Antibody Fv design against a PIN family protein

Target, a putative toxin-antitoxin system toxin component of the PIN family from Betaproteobacteria bacterium: MRVVVDTNVMVSSFFGGPPRAVIDCWRRGEFTLCVSRPLVDEYVEVLQRLGVRKDLVRELLELWAAGYHVVFADATRPLRVVPADSDDNMLFECAVALKAKTIVTGDRAVRRVQRYMDIDVVTPTEFLKIHAK

Starting design, with heavy (HC) and light (LC) chains each numbered sequentially: VH: EVQLLESGGGLVQPGGSLRLSCAASGFTFSDYFMSWVRQAPGKGLEWVSAIDYGGDFTYYADSVKGRFTISRDNSKNTLYLQMNSLRAEDTAVYYCAKFDFATNEFAFWGQGTLVTVSS VL: DIVMTQSPDSLAVSLGERATINCKSSQSIILLLNGELALAWYQQKPGQPPKLLIYWADDRESGVPDRFSGSGSGTDFTLTISSLQAEDVAVYYCQQHKDAKRTFGQGTKVEIK

Computed backbone of the complex, before any changes:
């Protein structure tokens, strides 16, 4: 299963709770993480700015570079799924480019979309309920 | 210098409501997760709630889930705790705490505000 | 929830002597993320908020004297004060952060004998 993960979920996984449980599923190889250059750039920028330990950020980058349960979109096409925030549109652009079935996010504007084409938009808690079945 | 100033504590009857505030300064508030931790008189520490930097994810101890709501206003550098359906066991000093991803711990705490739930 | 149990509940130690506080978790608190132990120690003096001493089980927070050290594995953890000073009279709490639902031990009161 191919999944796009919002930056806030990636960051919140370092705190704990459902966001961590989602990322733990990825670390165990239970889904394929979909990324694009803009999404990886945002992950790294936010993780560094918020002071996540440098060795943890490096480990993530090494896993992504090695292709550990990761697929990378070489190119994406612009979309206007969330008109108010172009950064949120990169989640859908990545998902469309890689034919991901799911976007995991807590952002209310992104969640209000609920579904775009065949892509479901879910919270970490909703993802875990679906994945646990 | 990091400063966290809690307010809004006081005496309230069981079943009542209070809203706590924590005014933050000395750091970029919108970059940090924040938390409430409480301590009943003469008792130990109990973590209550946390909120992510954007307010998208909230976390609650089972003892307060459904009754308390954590929120933040990043434009005012203020953290809130709305406490409803208060019980005697909610009597405590409530601390505001700043989460630090470098340690994964709460390195900075406010002075606390006392909430007393009594008939 | 992960239950944190401290022992002893109180401890009286002569100035300059070693104080040892134990903490046990109800389950392993090793993080999958980085293999680290998700354990902290806090100090609280009367009328003050808690102060972080130790994180990741054995890393000292900035400004914490070298006489404080942490150790442990999986479920069993220790805070050691190698030479107790008068200013170390306080209550000490262990705390786990493996889950977002942080939990504290019940506290250990340290006093001068």
């Amino acid at each position: 299963m191919r999944v796009v993960v919002d930056t806030n979920v990636m960051v919140s996984s370092f705190f704990g709770g459902p966001p961590r449980a989602v990322i733990d599923c990825w670390r165990r190889g239970e889904f394929t993480l979909c990324v694009s250059r803009p999404l990886v750039d945002e992950y790294v920028e936010v993780l560094q700015r918020l002071g996540v330990r440098k060795d943890l950020v490096r480990e993530l980058l090494e896993l992504w570079a090695a292709g550990y349960h990761v697929v990378f979109a070489d190119a994406t096409r612009p979309l206007r799924v969330v008109p108010a925030d172009s950064d949120d549109n990169m989640l859908f652009e990545c998902a469309v480019a890689l034919k991901a079935k799911t976007i995991v996010t807590g952002d209310r504007a992104v969640r209000r979309v609920q579904r775009y084409m065949d892509i479901d938009v879910v919270t970490p808690t909703e993802f875990l309920k679906i994945h646990a079945k | 210098e990091v400063q966290l100033l809690e307010s809004g504590g006081g005496l309230v009857q069981p079943g009542g409501s209070l809203r706590l505030s924590c005014a933050a300064s000395g750091f970029t508030f919108s970059d940090y997760f924040m938390s409430w931790v409480r301590q009943a008189p003469g008792k130990g520490l109990e973590w209550v709630s946390a909120i992510d930097y954007g307010g998208d994810f909230t976390y609650y101890a089972d003892s307060v889930k459904g009754r308390f709501t954590i929120s933040r206003d990043n434009s005012k550098n203020t953290l809130y705790l709305q406490m409803n359906s208060l019980r005697a066991e909610d009597t405590a000093v409530y601390y505001c705490a700043k989460f630090d991803f470098a340690t994964n711990e709460f390195a900075f705490w406010g002075q606390g505000t006392l909430v007393t739930v009594s008939s | 929830d992960i239950v944190m149990t401290q022992s002893p509940d109180s401890l009286a130690v002569s100035l300059g002597e070693r104080a040892t506080i134990n903490c046990k978790s109800s389950q392993s608190i090793i993080l999958l993320l980085n293999g680290e132990l998700a354990l902290a120690w806090y100090q609280q003096k009367p009328g003050q908020p808690p102060k972080l001493l130790i994180y990741w089980a054995d890393d000292r927070e900035s400004g914490v004297p070298d006489r404080f050290s942490g150790s442990g594995s999986g479920t069993d953890f220790t805070l050691t004060i190698s030479s107790l000073q008068a200013e170390d009279v306080a209550v000490y709490y262990c705390q786990q952060h493996k889950d977002a639902k942080r939990t504290f031990g019940q506290g250990t009161k340290v006093e001068i004998k």

All structures and binding outcomes here are computed predictions, not measurements.

Candidate 1. Identify the impact of HC A102Q + LC L32E on the starting design's binding strength. Result: Predicted binding strength increases. In CDR-H3, glutamine keeps a hydrogen bond to the backbone of target G51 and also reaches target R53, plausibly through its greater length. In CDR-L1, E32 gives up the leucine's contact with target D24. Neither replacement can be credited alone, and both carry forward in the best design so far.

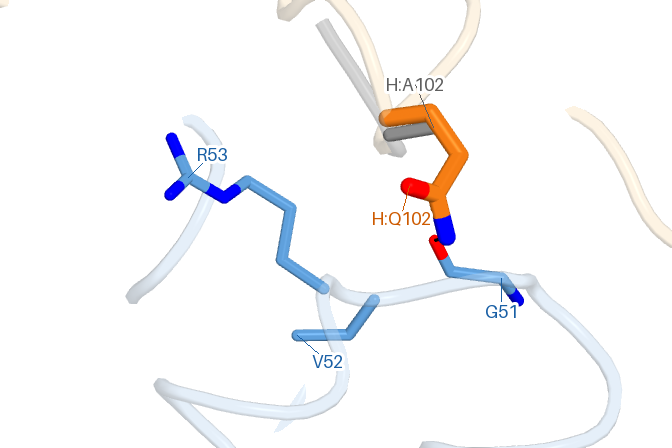
HC A102Q beside target G51, V52 and R53, with the old side chain gray, the new one orange and target residues blue. Each close-up shows one of several predicted models, with close polar atoms joined by dashes; only those that persist from model to model count as bonds in the text.

Candidate 2. True or false: HC Y53D + HC D56N + HC F57W would boost affinity. Result: False; predicted affinity drops sharply. All three sit in CDR-H2. The short aspartate keeps target L50 but loses the tyrosine's contacts with target N8 and V11. Asparagine drops the hydrogen bond to target N8, and tryptophan also loses N8 while keeping the phenylalanine's other contacts. This shared retreat from N8 may explain the decline.

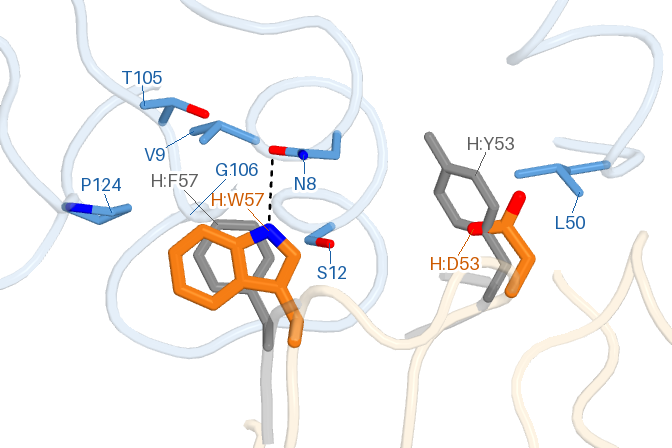
HC F57W and HC Y53D with target N8, V9, S12, L50, G106 and P124.

Candidate 3. Estimate whether HC Y53P + HC F99L + LC L33F improves, impairs or maintains binding. Result: It likely impairs binding. Proline abandons the tyrosine's contacts with target N8, V11 and L50. The leucine in CDR-H3 still meets target F15, and the phenylalanine in CDR-L1 adds target R20 to F14, R27 and L56. Losing the tyrosine ring is the most visible cost, though it is not isolated.

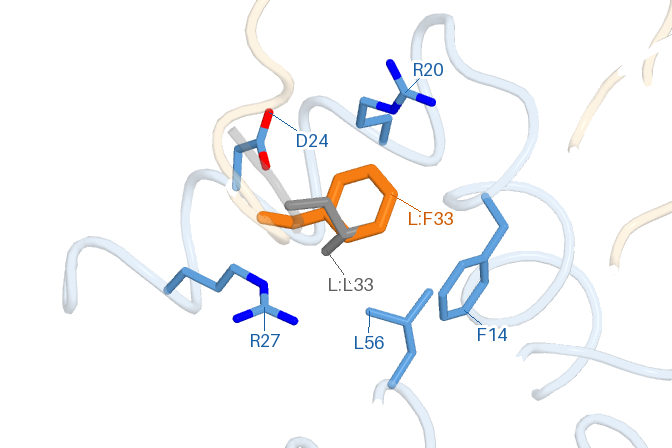
LC L33F among target F14, R20, D24, R27 and L56.

Candidate 4. Does HC F33L + HC F99Y + LC W56R reduce binding? Result: Yes, a large reduction is predicted. The binder shifts, and none of the new side chains settles against the target. HC F33 in CDR-H1 had covered target V11, S12 and F15, HC F99 had met F15, and LC W56 in CDR-L2 had rested against target R53. A smaller side chain and an added hydroxyl may disturb the fit around F15, while arginine could repel R53.

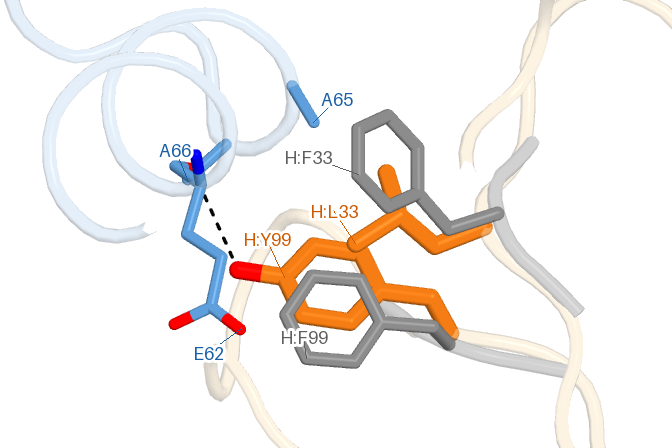
HC F33L and HC F99Y with target E62, A65 and A66, the old binder laid onto the new pose.

Candidate 5. Determine whether binding rises after HC A50F + HC Q102L. Result: No, it falls steeply in the model. The phenylalanine in CDR-H2 touches target F15 as alanine did, and leucine retains a backbone hydrogen bond to target G51 and contact with R53. However, HC F101 loses target F14 and F15. The added bulk at HC 50 may crowd the residues around F15.

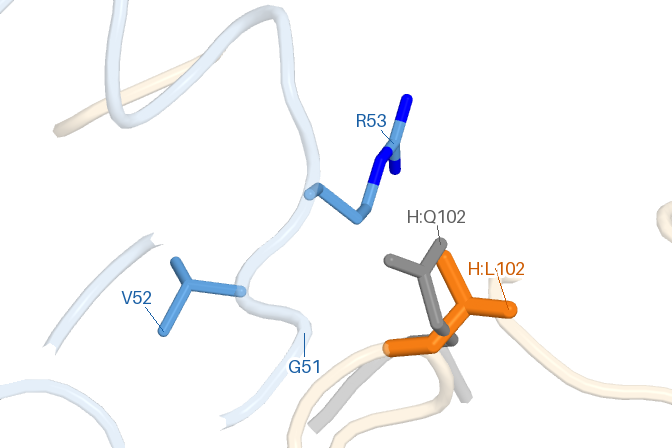
HC Q102L beside target G51, V52 and R53.

Candidate 6. Should a designer worry that HC F101L + LC N34G might wreck binding? Result: No, predicted binding stays about the same. The leucine in CDR-H3 keeps target F14, L50 and V52 but lets go of V11 and F15. The glycine in CDR-L1 loses the asparagine's contact with target L56. A smaller hydrophobic side chain seems adequate at HC 101, but the best design so far is unchanged.

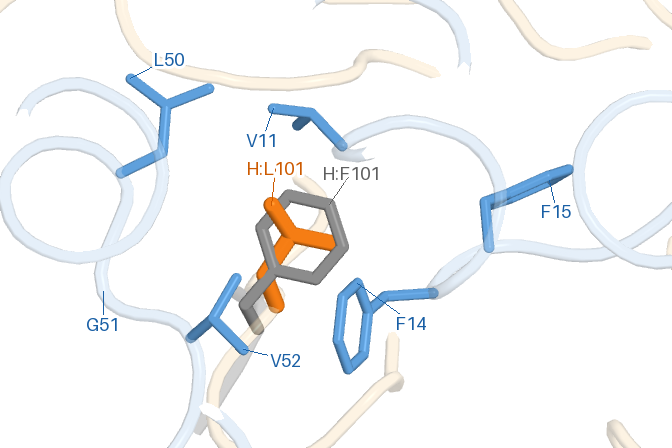
HC F101L among target V11, F14, F15, L50 and V52.

Candidate 7. Identify the impact of HC D56G + HC Y59L on binding strength. Result: Predicted strength decreases greatly, and the model cannot place the binder reliably. In the best design so far, these CDR-H2 residues supply a hydrogen bond to target N8 and a ring against target F15. Glycine has no side chain for that bond and leucine has no ring, so either loss could matter.

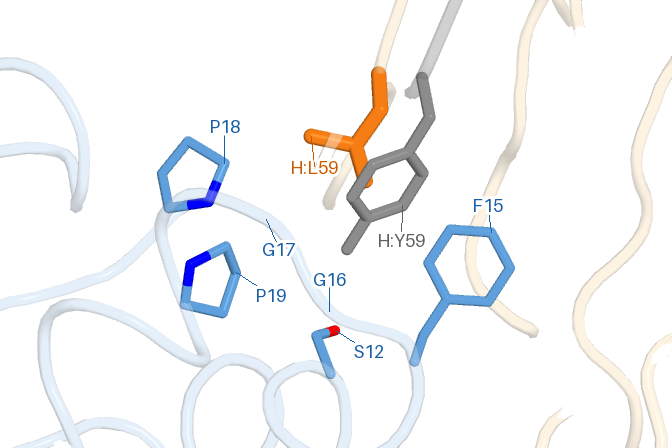
HC Y59L near target S12, F15, G16 and P19.

Candidate 8. True or false: HC Y53K + HC Y59R would boost affinity. Result: False; computed affinity goes far down. Lysine loses target N8, V11 and L50 and puts a positive charge near target R49. Arginine trades contact with target F15 for a hydrogen bond to the backbone of target G16. That bond probably cannot offset the repulsion and the lost aromatic surface.

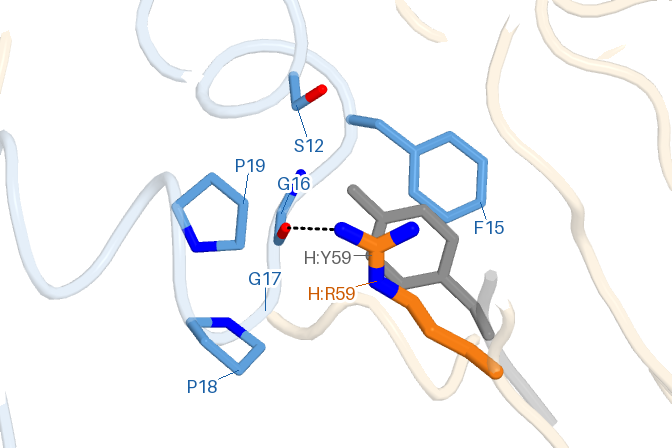
HC Y59R near target F15, G16, G17 and P18.

Candidate 9. Estimate whether HC Y53D + HC F57Y + HC F99Y improves, impairs or maintains binding. Result: It likely impairs binding severely. Aspartate again holds only target L50. Tyrosine at HC 57 keeps target P19 and P124 but loses N8, V9, S12 and G106, suggesting that its hydroxyl fits poorly there. Tyrosine at HC 99 still touches target F15.

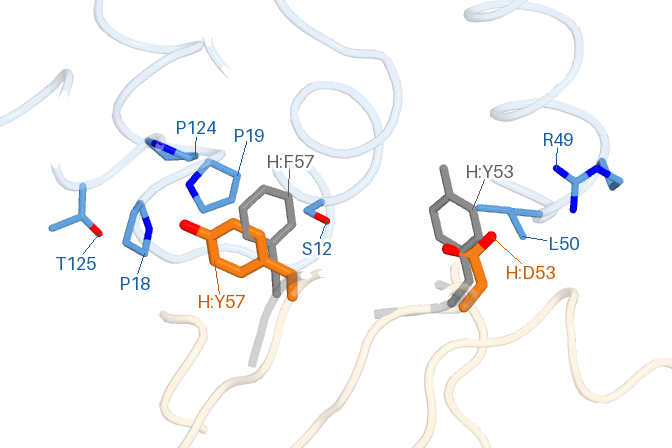
HC F57Y and HC Y53D with target S12, P19, R49, L50 and P124.

Candidate 10. Does HC D31W + HC F101H + LC L33W reduce binding? Result: Yes, predicted binding is much weaker, with no dependable docking arrangement. Tryptophan in CDR-H1 cannot form the aspartate's salt bridge with target R49. Histidine brings polarity to a position facing hydrophobic target F14, L50 and V52, and tryptophan at LC 33 adds bulk where leucine met F14, R27 and L56. Any of these could contribute.

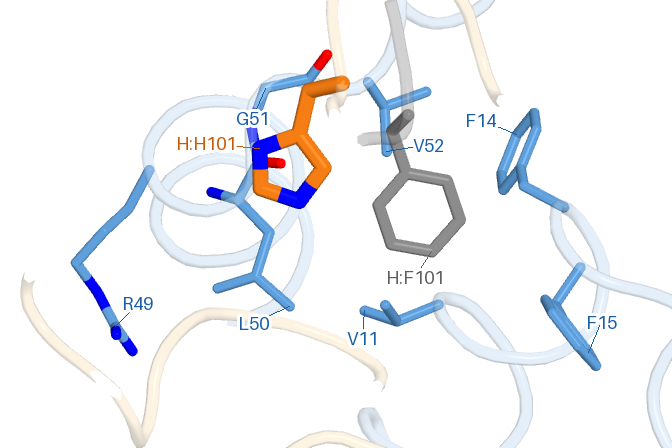
HC F101H with target V11, F14, F15, L50 and V52, the variant laid onto the earlier design's pose.

Candidate 11. Determine whether binding rises after HC D56F + HC F57D + HC F99I. Result: No, it is predicted to fall sharply, and the binder's position becomes uncertain. The CDR-H2 swap removes the side chain that hydrogen-bonds to target N8 and puts a charge where a ring lay against target V9, P19 and P124. Both moves seem chemically unfavorable, and isoleucine also removes a ring beside target F15.

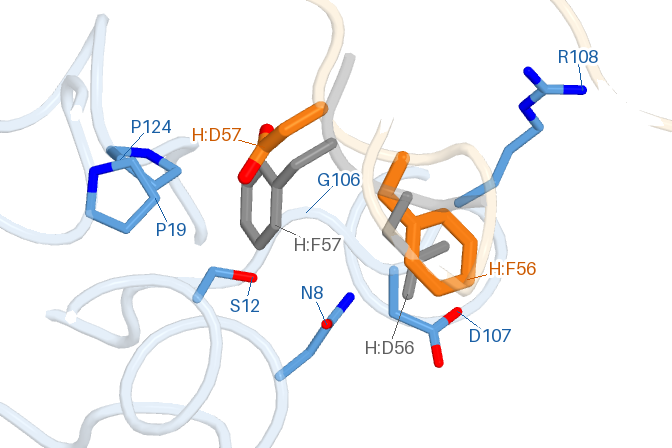
HC F57D and HC D56F near target N8, P19, G106, D107 and P124.

Candidate 12. Is there reason to fear that HC F33S + HC F57R + LC L33Y might wreck binding? Result: Yes, binding is predicted to worsen greatly, and no trustworthy complex emerges. Serine is probably too small to cover target V11, S12 and F15, while arginine brings charge to the largely nonpolar site by target V9 and P19. Tyrosine enlarges the side chain that faced target F14, with an effect that cannot be separated.

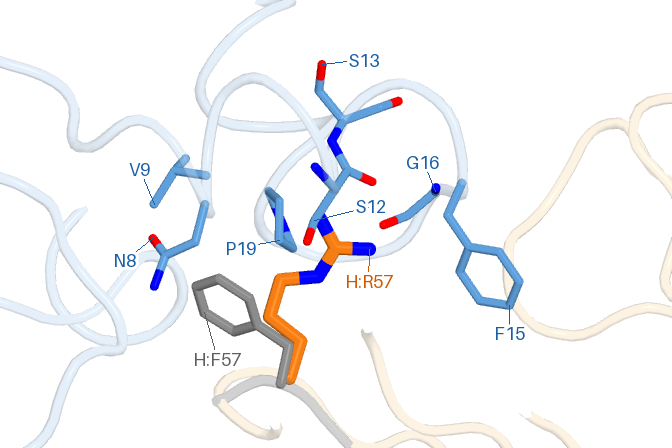
HC F57R with target N8, V9, S12 and P19, the variant laid onto the earlier design's pose.

Candidate 13. Identify the impact of HC F33L + LC L33G on binding strength. Result: Modelled strength decreases substantially. Leucine at HC 33 keeps target F15 but loses V11 and S12. Glycine at LC 33 loses target F14 and L56 and only grazes R27. A new hydrogen bond from HC D52 to target N8 apparently cannot make up for the thinner hydrophobic contact.

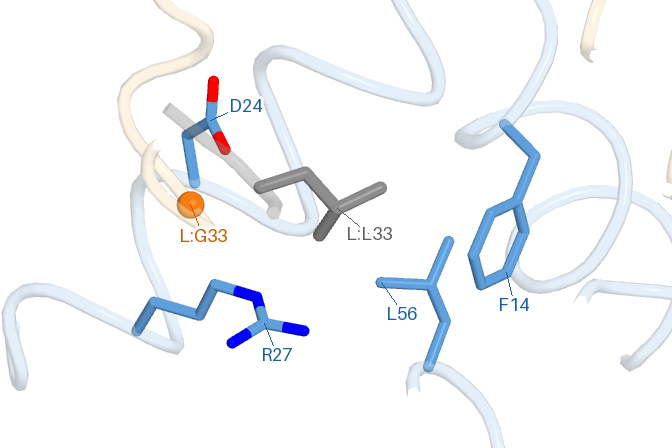
LC L33G near target F14, D24, R27 and L56.

Candidate 14. True or false: HC Y53F + HC F99I would boost affinity. Result: False; predicted affinity goes down markedly. Without the hydroxyl, HC 53 keeps target V11 and L50 but loses N8. Isoleucine still touches target F15, while HC F33 and HC F101 both lose target V11. The hydroxyl or the ring at HC 99 may help seat neighboring residues, but these modest changes do not fully explain so large a drop.

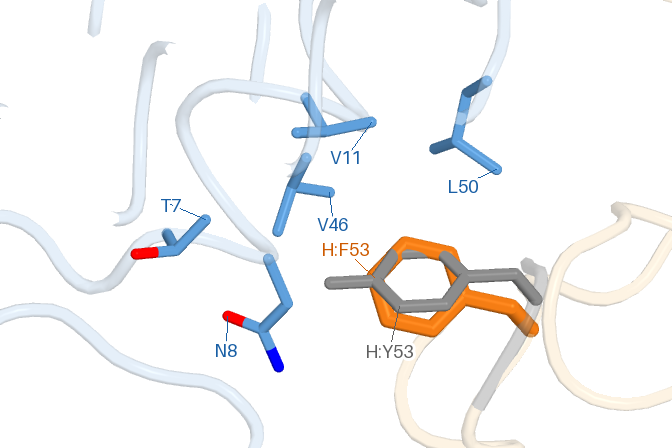
HC Y53F among target N8, V11, V46 and L50.

Candidate 15. Estimate whether HC F101L + LC E36D + LC D59S improves, impairs or maintains binding. Result: It likely improves binding. Leucine again keeps target F14, L50 and V52 while releasing V11 and F15. The shorter aspartate in CDR-L1 preserves the salt bridge to target R53, and LC 59 in CDR-L2 has no lasting target contact before or after. HC N104 regains a hydrogen bond to the backbone of target F14, but it does so in many poorer candidates too. The contacts leave the gain unexplained. All three replacements carry forward into the best design so far.

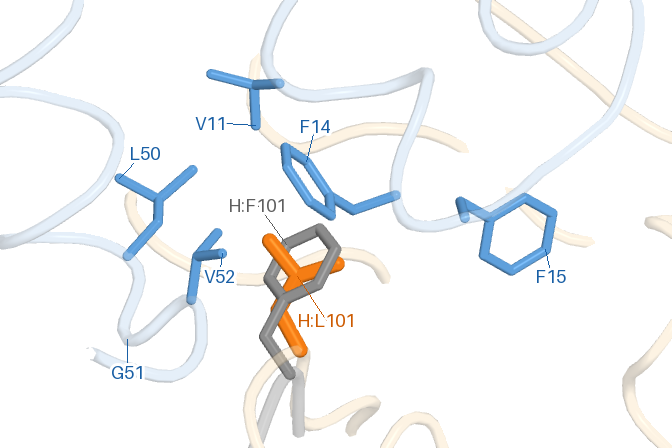
HC F101L with target F14, L50, G51 and V52.

Candidate 16. Does HC F33D + HC F57V reduce binding? Result: Yes, a severe reduction is predicted, and the model finds no convincing placement. Aspartate puts a charge where a ring met target V11, S12 and F15. Valine is hydrophobic but probably too short to span the surface from target N8 to P124, as phenylalanine does.

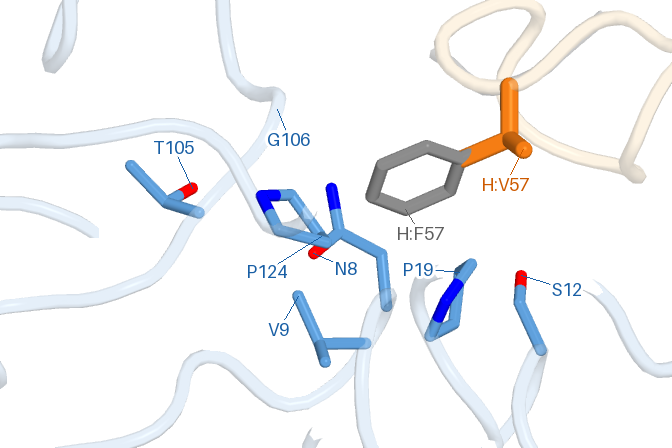
HC F57V with target N8, V9, S12, P19 and P124, the variant laid onto the earlier design's pose.

The best design overall is candidate 15, which carries HC F101L + HC A102Q + LC L32E + LC E36D + LC D59S. It has a confidently modelled interface and is predicted to bind far better than the start.

Final sequence: VH: EVQLLESGGGLVQPGGSLRLSCAASGFTFSDYFMSWVRQAPGKGLEWVSAIDYGGDFTYYADSVKGRFTISRDNSKNTLYLQMNSLRAEDTAVYYCAKFDLQTNEFAFWGQGTLVTVSS VL: DIVMTQSPDSLAVSLGERATINCKSSQSIILELNGDLALAWYQQKPGQPPKLLIYWADSRESGVPDRFSGSGSGTDFTLTISSLQAEDVAVYYCQQHKDAKRTFGQGTKVEIK

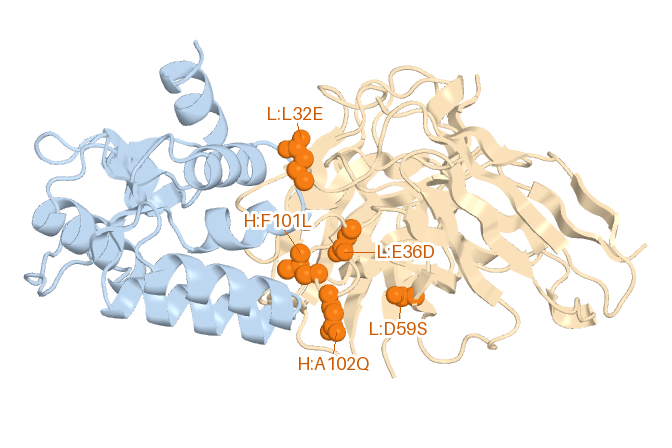
The whole final complex, with the target pale blue, the binder pale orange and side chains that differ from the start as orange spheres.

The predictions favor a hydrophobic enclosure around target F15, built from HC F33, Y59 and F99 with a small alanine at HC 50. They also favor phenylalanine at HC 57 against target V9, P19 and P124, tyrosine at HC 53 against target N8, V11 and L50, and leucine at LC 33 beside target F14. Every candidate that alters one of these fares worse, although replacements always come in groups, so individual roles remain inferences.

Among polar contacts, the favored design keeps HC D56 bonded to target N8, and acidic HC D31 and LC D36 paired with target R49 and R53. There is more freedom at HC 101, where leucine or phenylalanine serves, and at HC 102, where alanine and glutamine both bond to the backbone of target G51. The predictions argue against charged or small side chains at the aromatic positions, extra bulk beside target F15, and positive charge near target R49 or R53. Even close substitutes for the key rings, such as tyrosine for phenylalanine, call for caution.